Scientist: The target is an acyl carrier protein from Streptomyces, and the binder is a nanobody.

The target sequence is: MSEHSESYDTVVSVLVGKFQFVRDDLSPEVTVEEVGLDSLGRAEFALCLRQETGVAQDEDGLTGESTLADVARALAS

The starting nanobody is: QVQLQESGGGLVEAGGSLRLSCLGSGLISSLRIVGWFRQAPGKEREFVASIMTSTGTTNYADSVKGRFTISRDNAKNTVYLQMSSLKPEDTAVYYCAGRRLGSPSVWGQGTQVTVSS

Predicted starting complex, target first:
């Protein structure tokens, strides 16, 4: 869906721009843990997403099992 | 290489308060984020609170929101967790962690907090 595609582009942009991950290594199916974020890295990621989008994230942060598609879906909510 | 050391844990009655400190051996400002996590016996380590060092932006787990406050004092090279309205459910080992861009997190050794009913 186009809203999820726009949200997904934002997720990728944050990971590349703020965390310096390689764009070609990212896909909707990869988990946050597989990308290489531990629990503190996930907390940082959630804050970066809030700063970029203004969308509040859950206070418990993202789980390592969340896919990048899952993260994008949460932003679209 | 920054090393983190927690202090301030102890035994406190329910409804009471404690302040935890996380002191860096190197500059905490070199870390992008500092956070507090906790682990109760038999449970997974869970997020409590975090602070972005450059902006001061904070985040809290739902279970502690309104009761705990994370803050930073650059002059003392220390991050604090002020805990109030403590409950027996808050009993855990509390860990401080910090993360630089592109590096794995560094973790302190933990400080025990025990809340008696």
């Amino acid at each position: 869906m186009s809203e999820h595609s726009e949200s997904y582009d934002t997720v990728v942009s944050v990971l590349v721009g703020k965390f310096q991950f390689v764009r070609d290594d990212l896909s909707p199916e990869v988990t946050v843990e597989e990308v290489g974020l531990d629990s503190l890295g996930r907390a940082e990621f959630a804050l970066c997403l809030r700063q970029e989008t203004g969308v509040a994230q859950d206070e418990d942060g993202l789980t390592g099992e969340s896919t990048l598609a899952d993260v994008a879906r949460a932003l679209a909510s | 290489q920054v090393q983190l050391q927690e202090s301030g844990g102890g035994l406190v009655e329910a409804g009471g308060s404690l302040r935890l400190s996380c002191l860096g051996s190197g500059l905490i400002s070199s870390l992008r984020i500092v956070g507090w996590f906790r682990q109760a016996p038999g449970k997974e380590r869970e997020f409590v609170a975090s602070i972005m060092t450059s902006t001061g932006t904070t985040n809290y787990a739902d279970s502690v929101k309104g009761r705990f406050t994370i803050s930073r004092d650059n002059a003392k090279n220390t991050v604090y967790l002020q805990m109030s309205s403590l409950k027996p459910e808050d009993t855990a080992v509390y860990y401080c962690a910090g993360r630089r861009l592109g590096s794995p997190s560094v973790w302190g050794q933990g400080t025990q907090v025990t809340v008696s009913s």

Where is the site?

Colleague: It is mostly helical, with hydrophobic target residues F19, L40, A43 and L47 among polar D38, E44, R50 and Q51. Numbering runs sequentially along each chain, without an antibody scheme. All structures and binding effects here are computed, not measured, and may be mistaken.

Scientist: In the binder's CDR3, G98 grazes target L40, while S105 packs against it and hydrogen-bonds to target D38. Is the G98P, S105L mutant a better binder?

Colleague: No, it is predicted to be poorer, with no reliable pose. Leucine cannot make serine's side-chain hydrogen bond, and proline may distort the loop; either could be responsible.

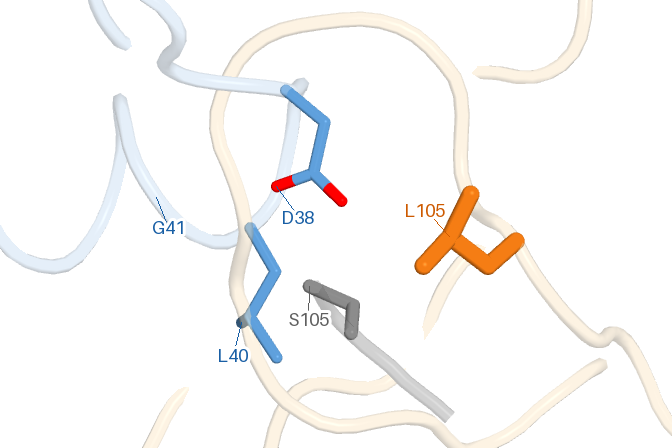
S105L laid onto the earlier pose, with the old side chain gray, the new one orange, and target D38, L40 and G41 blue. Each close-up shows one of several predicted models, with close polar atoms joined by dashes; only those that persist from model to model count as bonds in the text.

Scientist: I33 in CDR1 rests against target L40, A43 and E44, and T55 in CDR2 brushes target Q51. Would I33V with T55I help or hurt?

Colleague: Neither, by prediction, so the starting design stays. The shorter valine gives up only target A43, and isoleucine still just brushes target Q51.

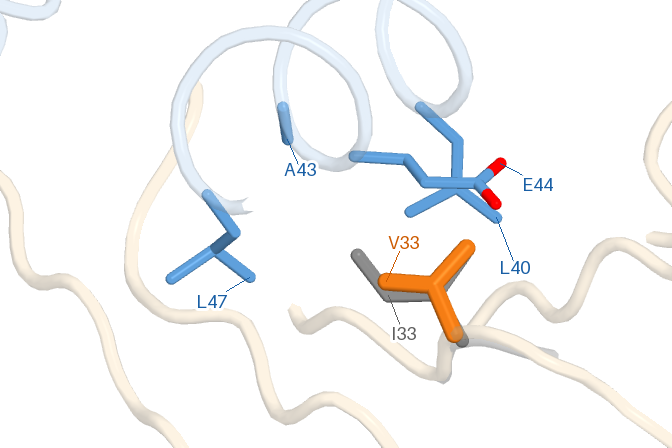
I33V with target L40, A43, E44 and L47.

Scientist: G35 just reaches target L40, and S50 skims target A43 and L47. G35V plus S50Y: good idea or bad?

Colleague: Bad idea; predicted binding drops. No convincing pose emerges, perhaps because there is little room for added bulk.

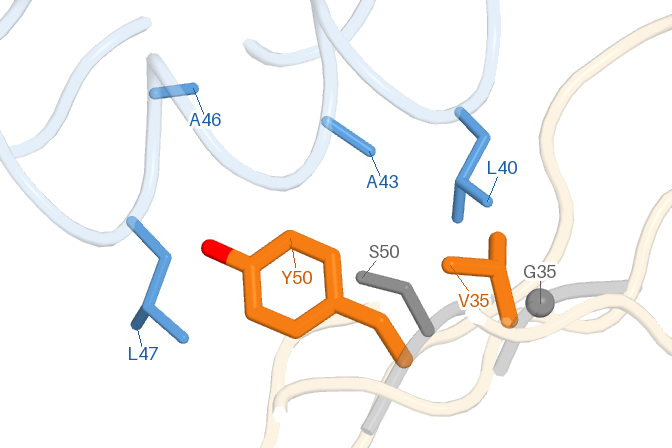
S50Y and G35V with target L40, A43 and L47.

Scientist: M52 lies against target E44 and L47, with T55 at the edge of target Q51. Does the M52F, T55S mutant bind less well?

Colleague: Yes, less well in the prediction, and its placement is uncertain. A rigid ring may fit poorly where methionine bends, though T55S could contribute.

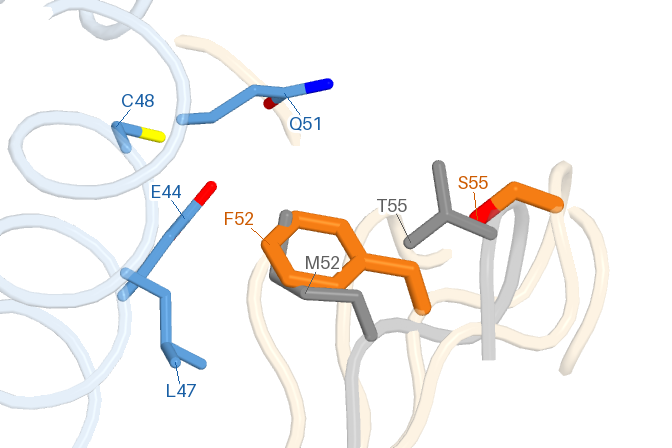
M52F and T55S with target E44, L47 and Q51.

Scientist: T57 lightly touches target L47, R50 and Q51, and N59 leans on target L47. Would T57K with N59R bind less well?

Colleague: Yes, weaker binding is expected, with no dependable pose. Two new positive charges may be repelled by target R50.

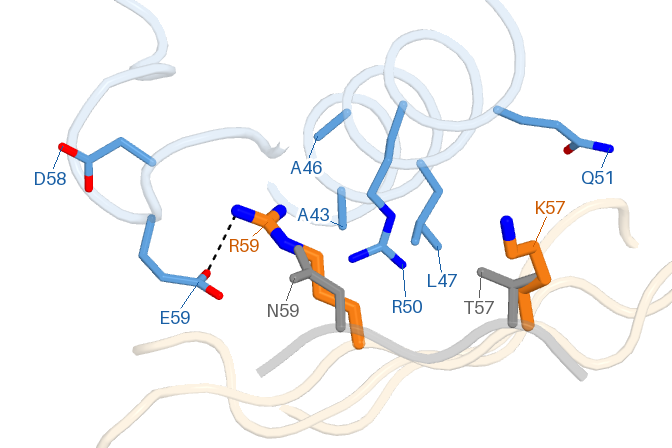
N59R and T57K with target L47, R50, Q51 and E59.

Scientist: R99 packs against target F19 and L40 and forms a salt bridge with target E44, which M52 also touches. Is the binder improved by M52L with R99Q?

Colleague: It appears not; computed binding worsens. The pose is unresolved, but neutral glutamine cannot keep the salt bridge, a plausible cause.

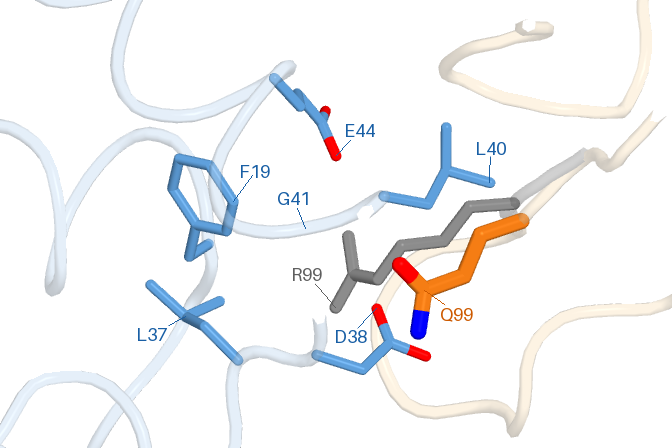
R99Q with target F19, L40 and E44.

Scientist: Back to N59, against target L47. Does N59D alone make a better binder?

Colleague: Yes, it is predicted to, and this becomes the best design so far. Aspartate keeps that contact, and binder D62 no longer sits near the like-charged target D60. The new negative charge may also suit nearby target R50.

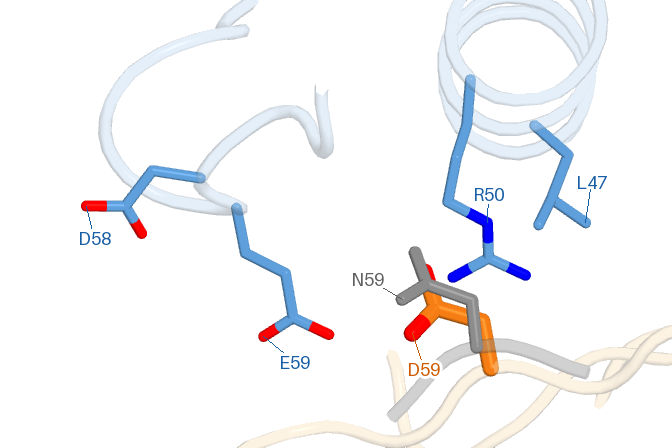
N59D with target L47, R50, D58 and E59.

Scientist: R99 now touches target G41 too, alongside F19, L40 and E44. Would R99N help or hurt?

Colleague: Hurt, and badly, the prediction says. No trustworthy pose remains. Asparagine is short and neutral, so it probably loses both the packing and the salt bridge.

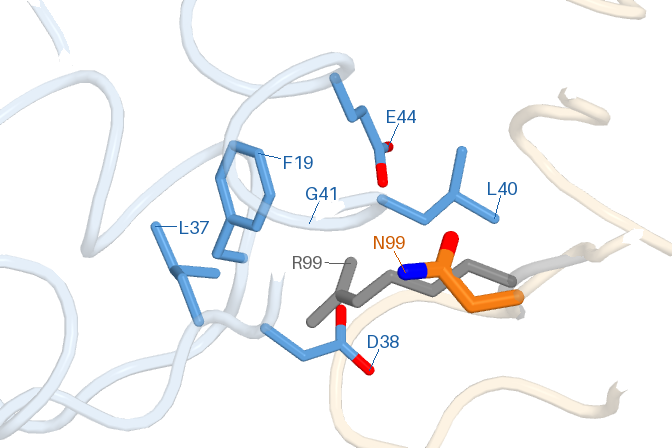
R99N laid onto the earlier pose, with target F19, L40 and E44.

Scientist: I33 contacts target L40, A43 and E44, and M52 contacts target E44 and L47. Is I33V with M52L a good idea?

Colleague: Good idea; predicted affinity rises, and both carry forward. V33 keeps target L40 and E44, while L52 keeps target L47. Neither gains a contact, so the contacts don't explain the improvement.

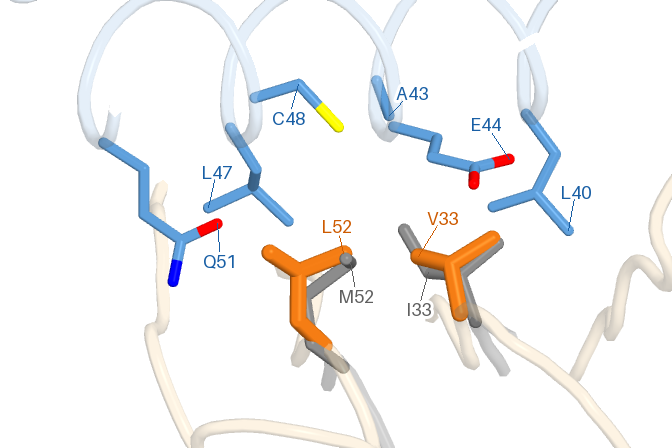
I33V and M52L with target L40, E44 and L47.

Scientist: A97 grazes target L40, while R99 packs there and pairs with target E44. Does the A97L, R99Y mutant bind less well than the best design so far?

Colleague: Yes, far less well as modelled, with no credible pose. Tyrosine removes the charge and leucine may crowd target L40, but their effects can't be separated.

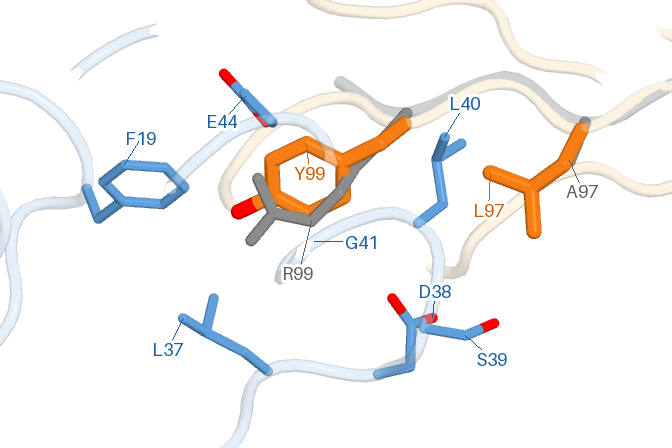
R99Y and A97L laid onto the earlier pose, with target F19, L40 and E44.

Scientist: G98 hardly touches target L40. Would G98A weaken binding?

Colleague: Yes, it is expected to. Alanine touches just as lightly, but R99 loses target G41. Since the mutant containing G98P also fares worse, the loop may need glycine's flexibility.

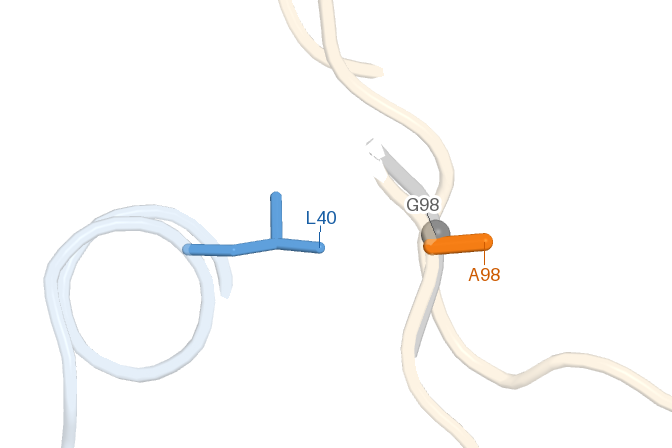
G98A with target L40.

Scientist: D59 rests on target L47, and S103 has no lasting target contact. Is the binder improved by D59N with S103E?

Colleague: It appears not; predicted binding worsens. N59 keeps its packing and adds a hydrogen bond to the backbone of target Q57, E103 stays free, and R99 loses target G41. Undoing the helpful N59D is the likelier cause.

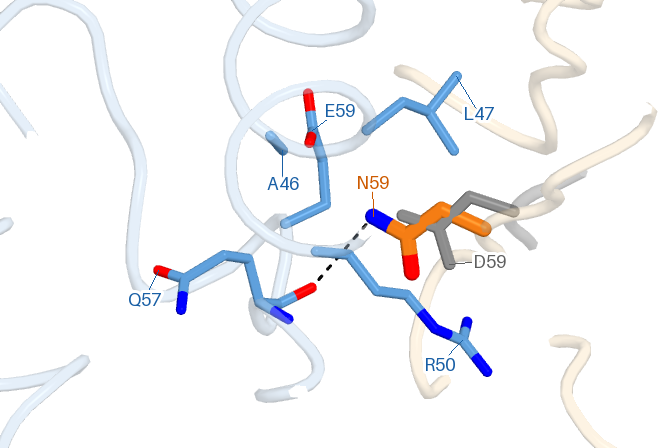
D59N with target L47, R50 and Q57.

Scientist: R32 packs against target E44, forms a salt bridge with it, and hydrogen-bonds to the backbone of target K18. Is the R32K mutant a better binder?

Colleague: No, a poorer one by prediction. Lysine only grazes target E44, and R99 loses target L40 and G41. Positive charge alone seems insufficient here.

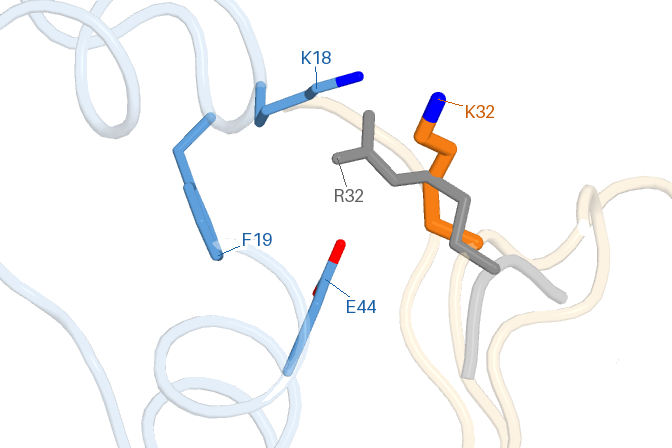
R32K with target K18, F19 and E44.

Scientist: T55 and T57 now both hydrogen-bond to target Q51, and T57 lies against target L47. Would T55D with T57S help or hurt?

Colleague: Help, according to the prediction, making this the best design so far. D55 keeps its hydrogen bond, while S57 only skims target L47 and R50. The contacts don't explain the gain, though more negative charge near target R50 might.

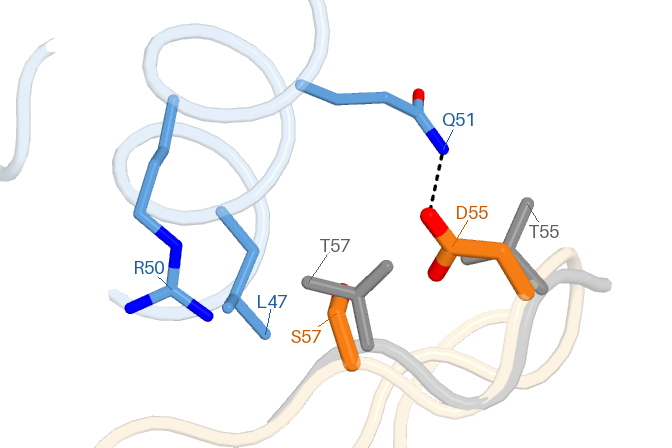
T57S and T55D with target L47, R50 and Q51.

Scientist: R32 still holds target K18 and E44, and I51 brushes target L47. R32N with I51T: good idea or bad?

Colleague: Neither, really. Computed binding holds steady, and they aren't kept. Both new residues touch only lightly. R99 loses target L40 and G41, and S105 loses target L40, but L52, D55 and A97 gain packing against target C48, Q51 and L40, respectively. That shift may offset the missing arginine.

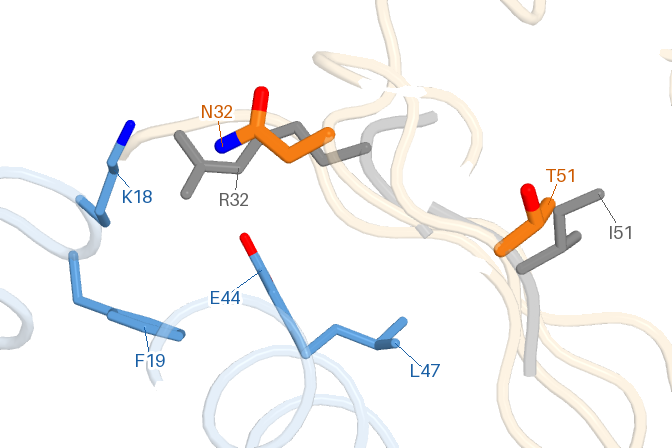
R32N and I51T with target K18, E44 and L47.

Scientist: With R32 on target K18 and E44, and S57 skimming target L47 and R50, does R32A with S57P bind less well?

Colleague: Yes, predicted binding is far weaker. A32 scarcely reaches target E44, P57 makes only glancing contacts, and R99 loses target L40 and G41. Here no new packing appears to compensate, and proline may also strain CDR2.

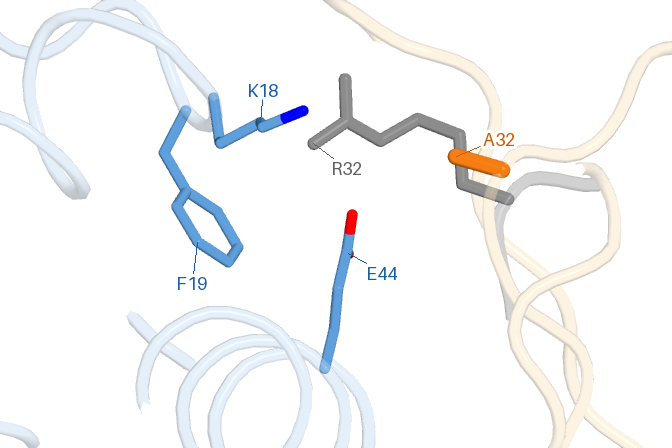
R32A with target K18, F19 and E44.

Scientist: V33 and R99 both contact target L40 and E44, and R99 also reaches target F19 and G41. Would V33L with R99K bind less well?

Colleague: Yes, much less well in the model, with no settled pose. Lysine keeps the charge but lacks arginine's flat, hydrogen-bonding tip. That may matter, as may leucine's different branching.

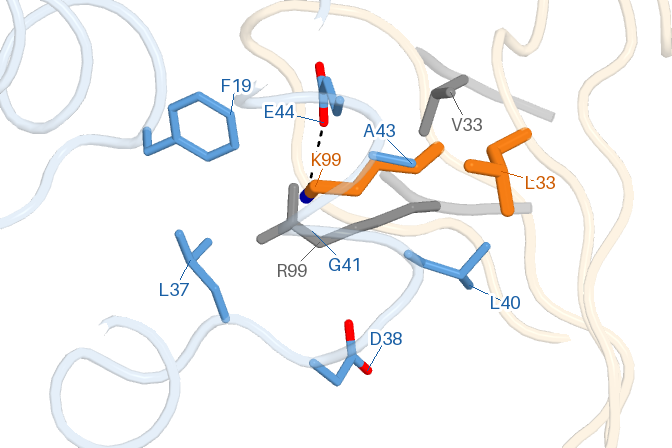
R99K and V33L with target F19, L40, G41 and E44.

Scientist: L101 sits against target F19 and Q20. Is the binder improved by L101P?

Colleague: It appears not; modelled binding worsens. Proline only brushes target K18 and Q20. R32 gains packing against target K18, and D62 escapes the like-charged target D58, but losing leucine's hydrophobic contact probably outweighs both.

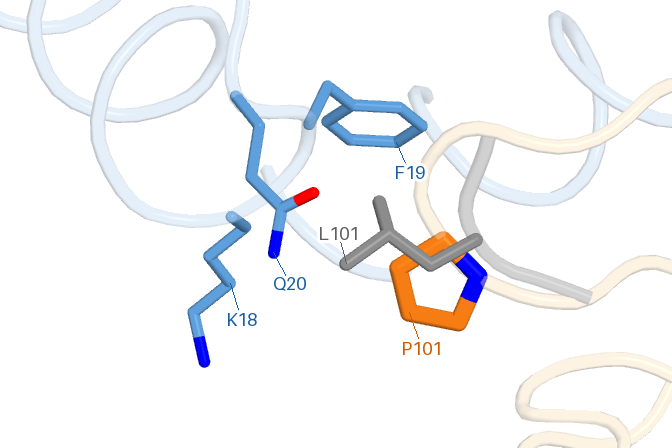
L101P with target K18, F19 and Q20.

Scientist: S103 makes no consistent target contact. Does S103E alone give a better binder?

Colleague: No, the two are predicted to be on par, so serine stays. Glutamate finds no steady partner either, which points to D59N as the culprit in their earlier pairing.

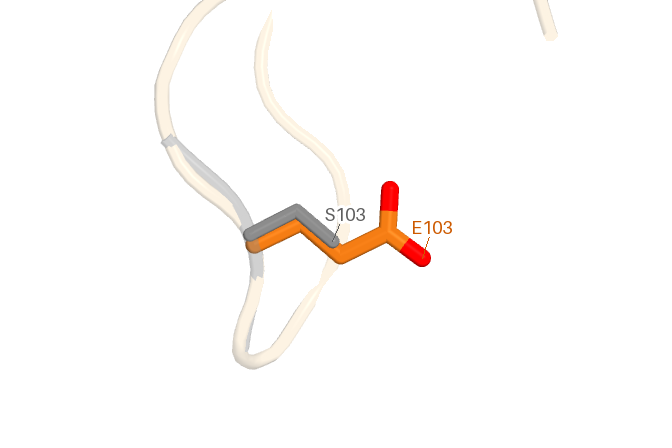
S103E, with no target residue close enough to draw.

Scientist: Which design is best overall?

Colleague: The one carrying I33V, M52L, T55D, T57S and N59D. It is predicted to bind far better than the start, with moderate confidence in its interface.

Its sequence is: QVQLQESGGGLVEAGGSLRLSCLGSGLISSLRVVGWFRQAPGKEREFVASILTSDGSTDYADSVKGRFTISRDNAKNTVYLQMSSLKPEDTAVYYCAGRRLGSPSVWGQGTQVTVSS

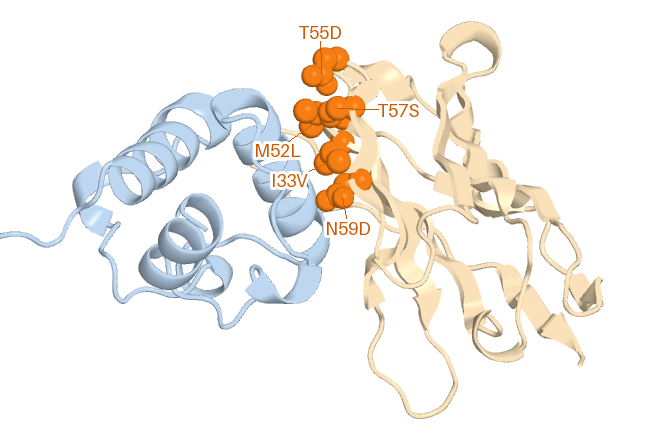
The final complex, with the target pale blue, the binder pale orange, and side chains that differ from the start as orange spheres.

Scientist: So what does this target want from a binder?

Colleague: Above all, the predictions favor arginine at binder position 99, lying across target F19, L40 and G41 and pairing with target E44. Every mutant replacing it fares worse. R32 shares that glutamate, though asparagine there is tolerated alongside I51T.

They also favor moderately sized aliphatic side chains: V33 on target L40, L52 on target L47, and L101 on target F19. Framework F37 and F47 add aromatic packing, and S105 hydrogen-bonds to target D38. In CDR2, near target R50 and Q51, they favor acidic and small polar residues: D59, and D55 together with S57.

The predictions argue against adding positive charges to that stretch, enlarging small residues such as G35, S50 and G98, and putting proline in the loops, although several of those warnings rest on paired mutations.